Q: The target is a peptidase propeptide and YPEB domain-containing protein from Gammaproteobacteria.

Target sequence: MKKLIAISCITGLTLTSASAFADNISTEKTTLLVEQGIIMPLETLEEKALAIKPGQITDRDLEQDDGRYEYELDIRQEDGRKWDITLDASSGEAIKIELDD

Starting antibody Fv, with VH and VL each numbered sequentially: VH: EVQLQQSGAELVKPGSSVKISCKTSGDTSTDYEINWVKQSHGKSLEWIGNILPYSGKARYNQKFKGKATLTVDKSSSTAYIQLNSLTSEDSAVYYCARAVWTPGGGGVWIFDYWGQGTTLTVSS VL: DIVMTQSPASLSASVGDTVTITCRASEFIYILLTWYQQKQGGSPQLLVYAASNLADAVPSRFSGSGSGTQFSLKINRLQPEDFGTYYCQHYNFYRSAFGGGTKLEIK

In silico complex, binder last:
Amino acid sequence: MKKLIAISCITGLTLTSASAFADNISTEKTTLLVEQGIIMPLETLEEKALAIKPGQITDRDLEQDDGRYEYELDIRQEDGRKWDITLDASSGEAIKIELDD
Amino acid sequence: EVQLQQSGAELVKPGSSVKISCKTSGDTSTDYEINWVKQSHGKSLEWIGNILPYSGKARYNQKFKGKATLTVDKSSSTAYIQLNSLTSEDSAVYYCARAVWTPGGGGVWIFDYWGQGTTLTVSS
Amino acid sequence: DIVMTQSPASLSASVGDTVTITCRASEFIYILLTWYQQKQGGSPQLLVYAASNLADAVPSRFSGSGSGTQFSLKINRLQPEDFGTYYCQHYNFYRSAFGGGTKLEIK
Repeated sequence: MKKLIAISCITGLTLTSASAFADNISTEKTTLLVEQGIIMPLETLEEKALAIKPGQITDRDLEQDDGRYEYELDIRQEDGRKWDITLDASSGEAIKIELDD
Repeated sequence: EVQLQQSGAELVKPGSSVKISCKTSGDTSTDYEINWVKQSHGKSLEWIGNILPYSGKARYNQKFKGKATLTVDKSSSTAYIQLNSLTSEDSAVYYCARAVWTPGGGGVWIFDYWGQGTTLTVSS
Repeated sequence: DIVMTQSPASLSASVGDTVTITCRASEFIYILLTWYQQKQGGSPQLLVYAASNLADAVPSRFSGSGSGTQFSLKINRLQPEDFGTYYCQHYNFYRSAFGGGTKLEIK
């Protein structure tokens, strides 16, 4: 597989390091996906992830696999713990919540 | 069981500012956003903008940029709209509404609960 | 800006009639259209979402249809409680527009 699809969202928030790969998904394509109701807005997905694990988003990556979109987030908490959270971008459901070393 | 309770009616003078509150009770999860809608007497509804209740990130209808400011107080589950430089054209009923995402059959936002509305009268 | 054109602006009908209200979008909005009922003195209430899905507790005599740019709300066998104003709305998180409303008067 697997195409790695990464979106950098620049909205006036402090940007963290982007993932090592961006798969050329433009802000315009993301907007179209949201406007069509294919995915939730990335801001809303980030809101959901932060509600699960409060902290600082240090990395974010939108992936497409077989017509499904997954939004991967790295969150660093104030106590130094780091979490990997993957959300189904269409439903907003958490697929994976893992403590990262 | 979700309720959106808005602050009471306001009578204000031109040129002043007003802040209207919208408290959400019942389901206080962060799975929703708050939208604000203006209804002028005898006219259709106008979307003002939305705000995410956890982060406080807001988006605005271009028509209302500079007129409206949306904020939240997460600790009290209360959203606010501040309206500045008021004129008689700002006289209206202002609603808050909760929007939730419904993923089945192609995702869509629905405004499932509305506040009771706050009447703003701007008179000289 | 997206514009929602709703017709008719007002409508009189008898109890038992079937009526249809239409809404046209100035741009392609897929199925992202919602119908509301607003009774005098009340807030808008959700009737239909995603063009054709009935909200909870809405009687089956209401139905929505359409996609793209043209949408309809149909009310079969009108009841006295169906009196009020109906609005369509497009909303996609980034933008929203409401139709101008249809005032439905019974009899």

A: All structures and effects on binding here are a model's predictions, not measurements.

Q: What happens to affinity on changing VH aspartate 31 to arginine, leucine 52 to tyrosine and tyrosine 54 to lysine?

A: Predicted affinity falls sharply, so the starting design remains the incumbent, the best so far. There, VH Asp31 forms a salt bridge with target Lys48, while VH Leu52 and Tyr54 cover Glu43, Glu47 and Leu50 on the same helix. The mutant cannot be placed reliably, leaving its contacts unknown.

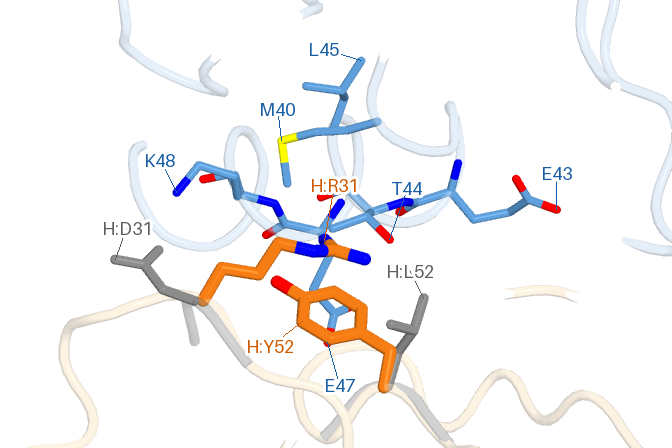
VH aspartate 31 to arginine and leucine 52 to tyrosine, overlaid on the incumbent's pose, with old side chains gray, new ones orange and target residues, including Glu43, Glu47 and Lys48, blue. Here and below, any dashes link polar atoms that lie close in one sampled model; the description keeps to bonds found in a majority of the models.

Q: Is VH threonine 30 to leucine with proline 103 to serine beneficial, detrimental or neutral?

A: Neutral in the prediction, and neither is kept. VH Leu30 reaches target Ala51, where threonine had no steady partner. However, VH Ser103 only grazes target Ser90 and Ser91, whereas proline rested against Ser91, and VH Gly107 loses its backbone hydrogen bond to target Gly37. Gain and losses may cancel.

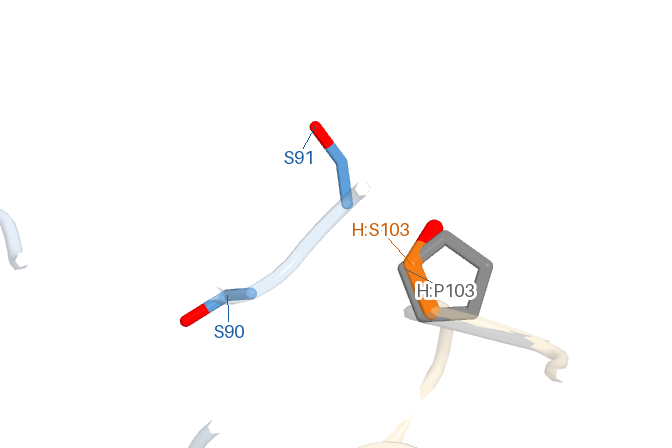
VH proline 103 to serine, beside target Ser90 and Ser91.

Q: Does VL tyrosine 94 to leucine strengthen or weaken the complex?

A: It weakens the modelled complex and is dropped. Tyrosine lies against target Thr31, Val34 and Glu35, while leucine reaches only Val34. New contacts elsewhere, including a salt bridge from VH Lys57 to target Glu43, apparently cannot replace the ring's broad coverage.

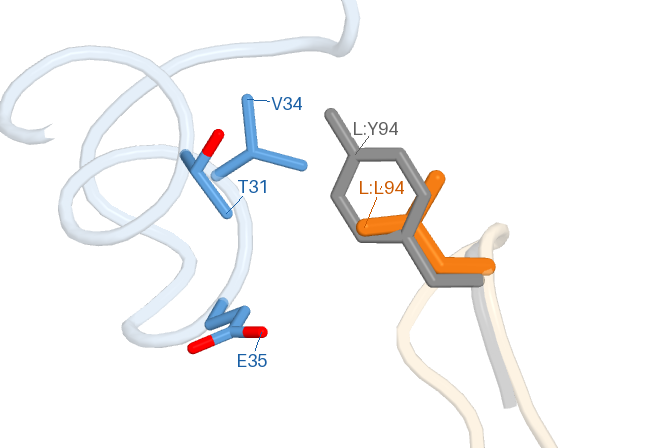
VL tyrosine 94 to leucine, with target Thr31, Val34 and Glu35.

Q: How would binding shift with VH tyrosine 54 to lysine alone?

A: It is expected to weaken greatly, so the incumbent stays. Lysine keeps the backbone hydrogen bond and packing with target Glu47, but touches Ala51 instead of Leu50. A flexible, charged side chain probably suits this nonpolar patch poorly, despite the glutamate nearby.

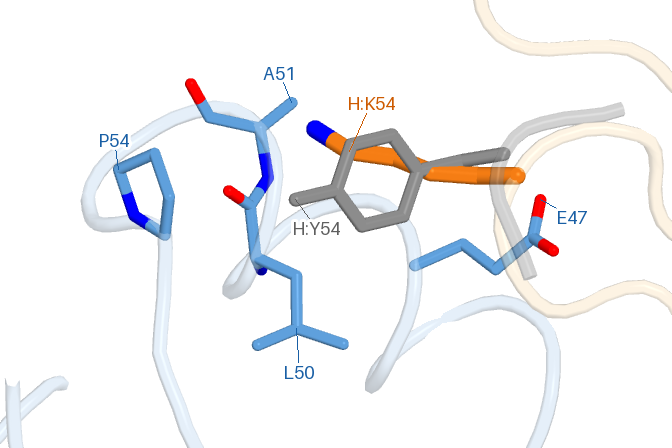
VH tyrosine 54 to lysine, near target Glu47, Leu50 and Ala51.

Q: Good or bad for binding: VH tyrosine 54 to leucine with VL tyrosine 94 to phenylalanine?

A: Neither, by prediction, and the incumbent is unchanged. VH Leu54 preserves the contacts with target Glu47 and Leu50, and VL Phe94 those with target Thr31, Val34 and Glu35. This suggests that both tyrosines contribute mainly packing surface, with little owed to their hydroxyls.

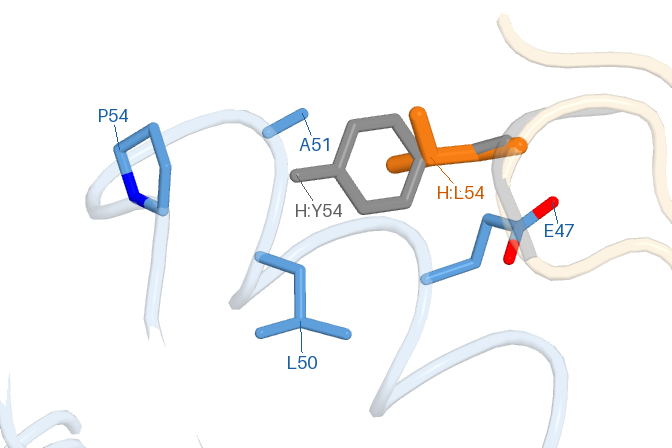
VH tyrosine 54 to leucine, near target Glu47, Leu50 and Ala51.

Q: How would you categorise VH leucine 52 to lysine, tryptophan 101 to histidine and glycine 107 to leucine?

A: Strongly affinity-reducing, as computed, and not retained. In the incumbent's CDR-H3, VH Trp101 covers target Gly37, Ile39 and Met40 and hydrogen-bonds to the Ser90 backbone, while VH Gly107 bonds to target Gly37. VH Leu52 leans on the target helix. No dependable pose emerges for the mutant, and the three effects cannot be separated.

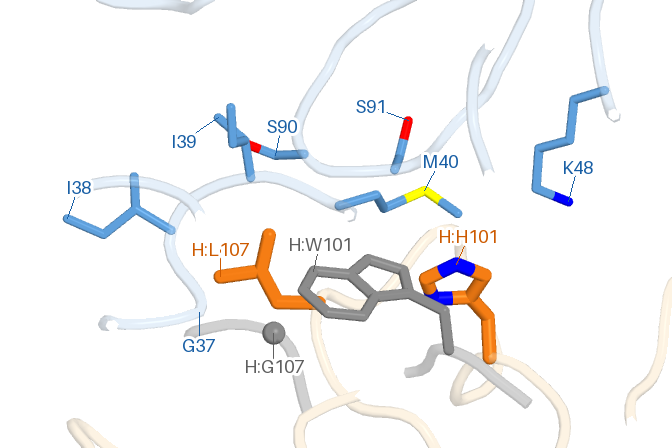
VH tryptophan 101 to histidine and glycine 107 to leucine, with target Gly37, Ile39, Met40 and Ser90.

Q: What is the effect on affinity of VH lysine 57 to tyrosine with VL tyrosine 30 to tryptophan?

A: Computed affinity drops steeply, and the pair is discarded. VH Lys57 had a salt bridge to target Glu46, and VL Tyr30 sat against target Gln36. Losing the charge pair could matter, but the mutant's placement is too uncertain to tell.

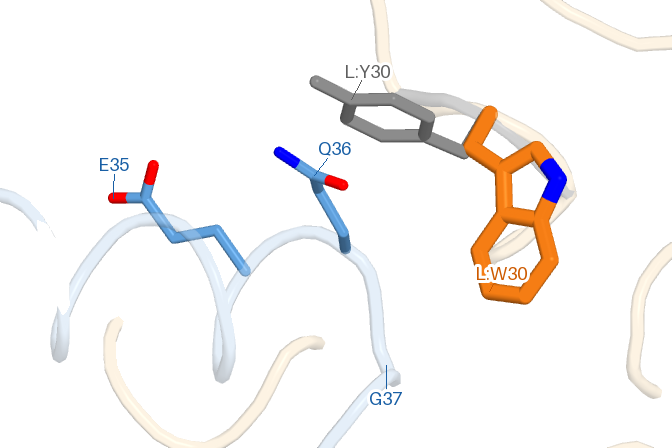
VL tyrosine 30 to tryptophan, overlaid on the incumbent's pose by target Glu35, Gln36 and Gly37.

Q: Which label fits VH tyrosine 54 to phenylalanine with VL phenylalanine 93 to leucine?

A: Highly detrimental in the model, so neither is adopted. There is no trustworthy pose to explain it. Since VH position 54 tolerated leucine in another pair, suspicion falls on removing the VL Phe93 ring from target Pro41 and Glu43, though that substitution is not isolated.

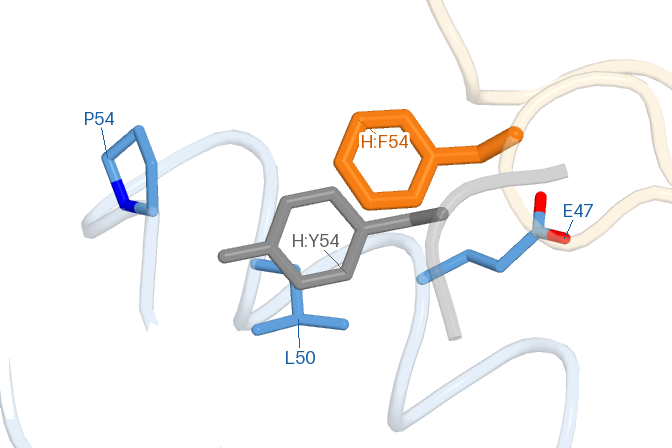
VH tyrosine 54 to phenylalanine, with target Glu47, Leu50 and Pro54.

Q: Is the complex stronger or weaker with VH leucine 52 to isoleucine and tyrosine 54 to lysine?

A: Much weaker, the model predicts, and the incumbent stands. Both original residues touch target Glu47, but the mutant's contacts are unresolved. VH Lys54 was already very unfavorable alone, so this says little about isoleucine.

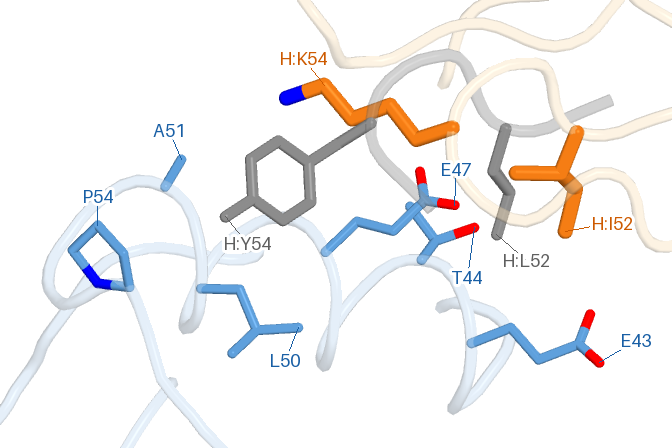
VH leucine 52 to isoleucine and tyrosine 54 to lysine, along target Glu43, Thr44, Glu47 and Leu50.

Q: How would binding respond to VH glutamate 33 to proline?

A: It is predicted to strengthen, and this mutant becomes the incumbent. The glutamate, in CDR-H1, only brushed target Thr44, and proline has no steady contact. Elsewhere, VH Tyr54 gains packing with target Ala51, VH Trp109 with target Met40 and VL Phe93 with target Thr44, while VL Asn92 and Tyr94 leave target Glu35. Removing a negative charge near an acidic helix may help, as may stiffening the loop.

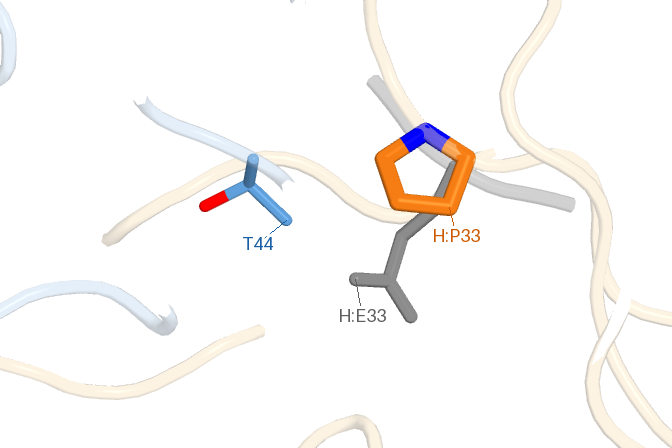
VH glutamate 33 to proline, beside target Thr44.

Q: Is VL tyrosine 30 to histidine good or bad for binding?

A: Neither, as modelled, so tyrosine stays. It now touches target Glu35 and Gln36, while histidine keeps only Gln36. That Glu35 contact seems to add little.

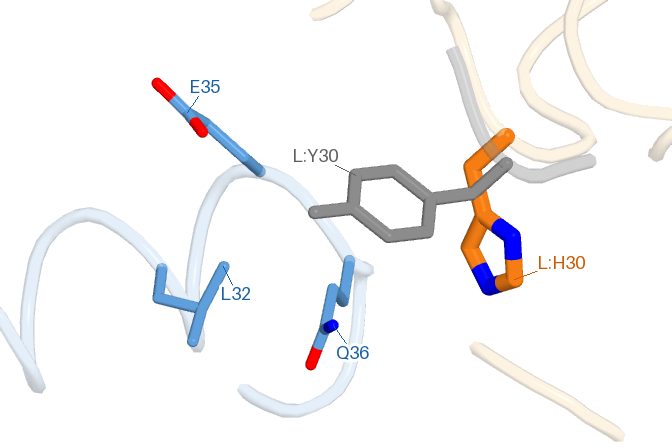
VL tyrosine 30 to histidine, with target Leu32, Glu35 and Gln36.

Q: Which category suits VH tyrosine 54 to alanine and serine 55 to arginine, plus VL tyrosine 30 to tryptophan?

A: Affinity-reducing by a wide predicted margin, and none is kept. VH Ala54 retains its backbone hydrogen bond but loses packing against target Glu47 and Ala51. VH Arg55 trades serine's side-chain hydrogen bond to target Glu47 for salt bridges to Glu46 and Glu47, yet approaches the like-charged target Arg60. VL Trp30 keeps tyrosine's partners. Lost packing and repulsion may outweigh the added bridges.

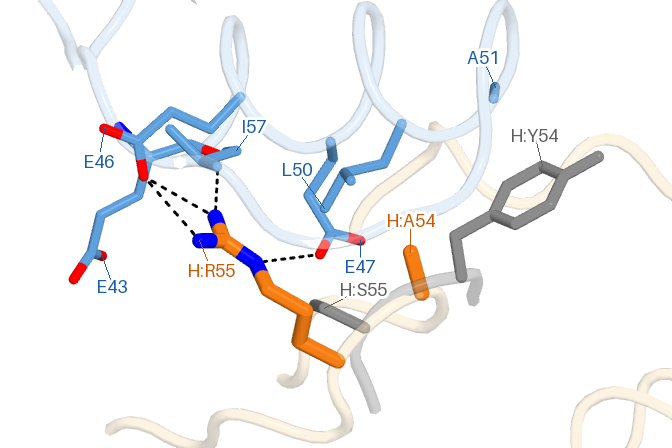
VH serine 55 to arginine and tyrosine 54 to alanine, near target Glu43, Glu46, Glu47 and Leu50.

Q: How does affinity change with VH tyrosine 54 to asparagine and tryptophan 101 to methionine, plus VL phenylalanine 93 to leucine?

A: It decreases greatly in the prediction, leaving the incumbent in place. The substitutions remove rings that rested on target Glu47, Met40 and Pro41, respectively. Reduced packing is a plausible cause, though no reliable structure shows it.

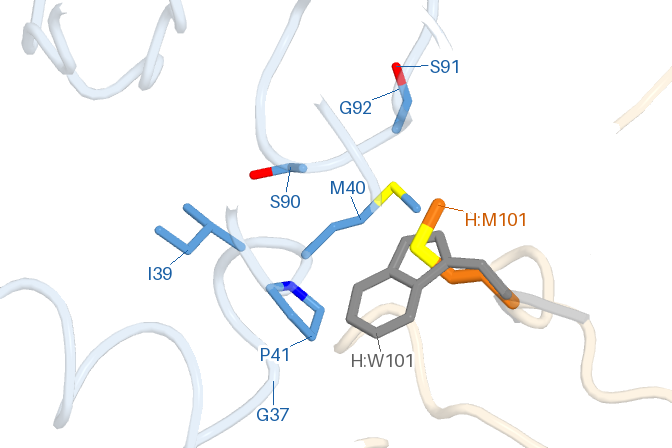
VH tryptophan 101 to methionine, overlaid on the incumbent's pose by target Gly37, Ile39, Met40 and Ser90.

Q: Beneficial, detrimental or neutral: VH tyrosine 54 to proline?

A: Severely detrimental, as computed, and it is rejected. The mutant's pose is uncertain, but proline lacks both a backbone amide hydrogen and tyrosine's reach. It could therefore forfeit the hydrogen bond to target Glu47 and the packing around Ala51, or distort CDR-H2.

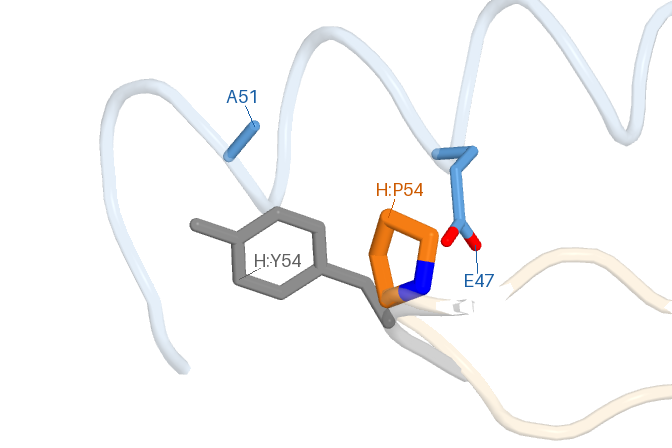
VH tyrosine 54 to proline, overlaid on the incumbent's pose by target Glu47 and Ala51.

Q: Does VH glycine 107 to glutamate strengthen or weaken the complex?

A: It greatly weakens the predicted complex, so glycine stays. Glycine only skims target Gly37 in this incumbent, glutamate skims Gly37 and Ser90, and VH Trp101 gains contact with target Ser91. These contacts do not explain the loss. Perhaps the loop needs glycine's backbone freedom, or the added charge is costly.

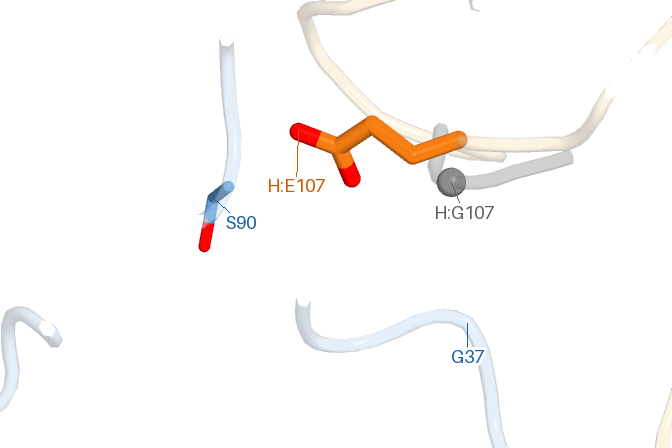
VH glycine 107 to glutamate, with target Gly37 and Ser90.

Q: How would binding shift with VH glycine 106 to glutamine and VL phenylalanine 93 to tyrosine?

A: It is expected to strengthen, and both join the incumbent. Where glycine had no steady partner, VH Gln106 lies against target Gln36 and hydrogen-bonds to its backbone. VL Tyr93 preserves the ring's contacts with target Pro41, Glu43 and Thr44 and adds a hydrogen bond to Glu43. VH Lys57 also regains its salt bridge to target Glu46. Either substitution, or both, could be responsible.

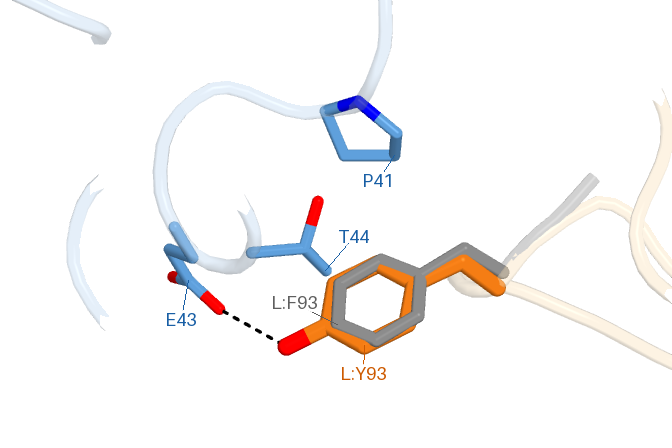
VL phenylalanine 93 to tyrosine, with target Pro41, Glu43 and Thr44.

Q: Good or bad: VH aspartate 31 to isoleucine and isoleucine 110 to glycine, with VL leucine 32 to proline?

A: Good for predicted binding, and all three are carried forward. VH Ile31 exchanges the salt bridge to target Lys48 for packing against Glu47 and Ala51. VH position 110 has no steady contact before or after, and VL Pro32 gives up a faint touch on target Glu35. Its neighbor VL Ile31 now meets target Gly37, while VH Gln106 and Trp109 lose packing with target Gln36 and Met40, respectively. Nonpolar coverage of the helix may outweigh the salt bridge, but loop reshaping could also explain the gain.

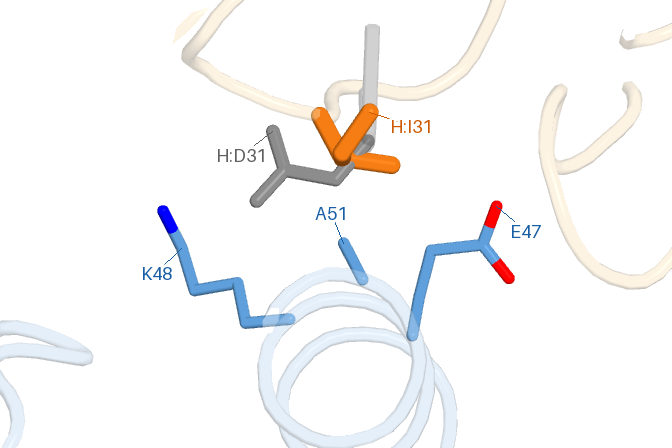
VH aspartate 31 to isoleucine, with target Glu47, Lys48 and Ala51.

Q: Which design is best overall?

A: The incumbent carrying VH Ile31, Pro33, Gln106 and Gly110 with VL Pro32 and Tyr93, which is predicted to bind far better than the start.

Its sequence: VH: EVQLQQSGAELVKPGSSVKISCKTSGDTSTIYPINWVKQSHGKSLEWIGNILPYSGKARYNQKFKGKATLTVDKSSSTAYIQLNSLTSEDSAVYYCARAVWTPGGQGVWGFDYWGQGTTLTVSS VL: DIVMTQSPASLSASVGDTVTITCRASEFIYIPLTWYQQKQGGSPQLLVYAASNLADAVPSRFSGSGSGTQFSLKINRLQPEDFGTYYCQHYNYYRSAFGGGTKLEIK

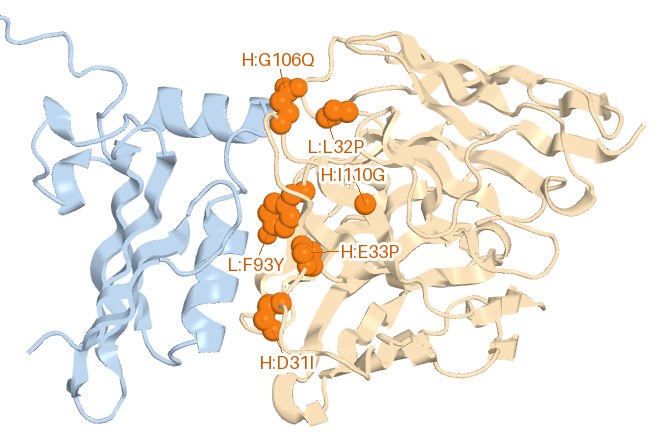
The final complex, with the target pale blue, the binder pale orange and side chains that differ from the start as orange spheres.

Q: What does this target want from a binder?

A: The predictions favor uncharged bulk along the target helix from Glu43 to Ala51, supplied by VH Ile31, Leu52 and Tyr54, with leucine apparently tolerated at 54. Polar partners surround it: VH Ser55 for target Glu47, VH Lys57 for target Glu46 and VH Arg59 for target Glu43.

Across target Val34 to Thr44, they favor aromatic rings at VH 101 and 109 and VL 93 and 94, with VH Gln106 and Gly107 hydrogen-bonding to the target backbone. Proline is preferred over glutamate at VH 33, the only gain traced to a single substitution.

They argue against lysine or proline at VH 54, glutamate at VH 107 and leucine at VL 94. Less certainly, since the evidence comes from combinations, they discourage shrinking the side chains at VH 101 or VL 93, or removing the charge at VH 57.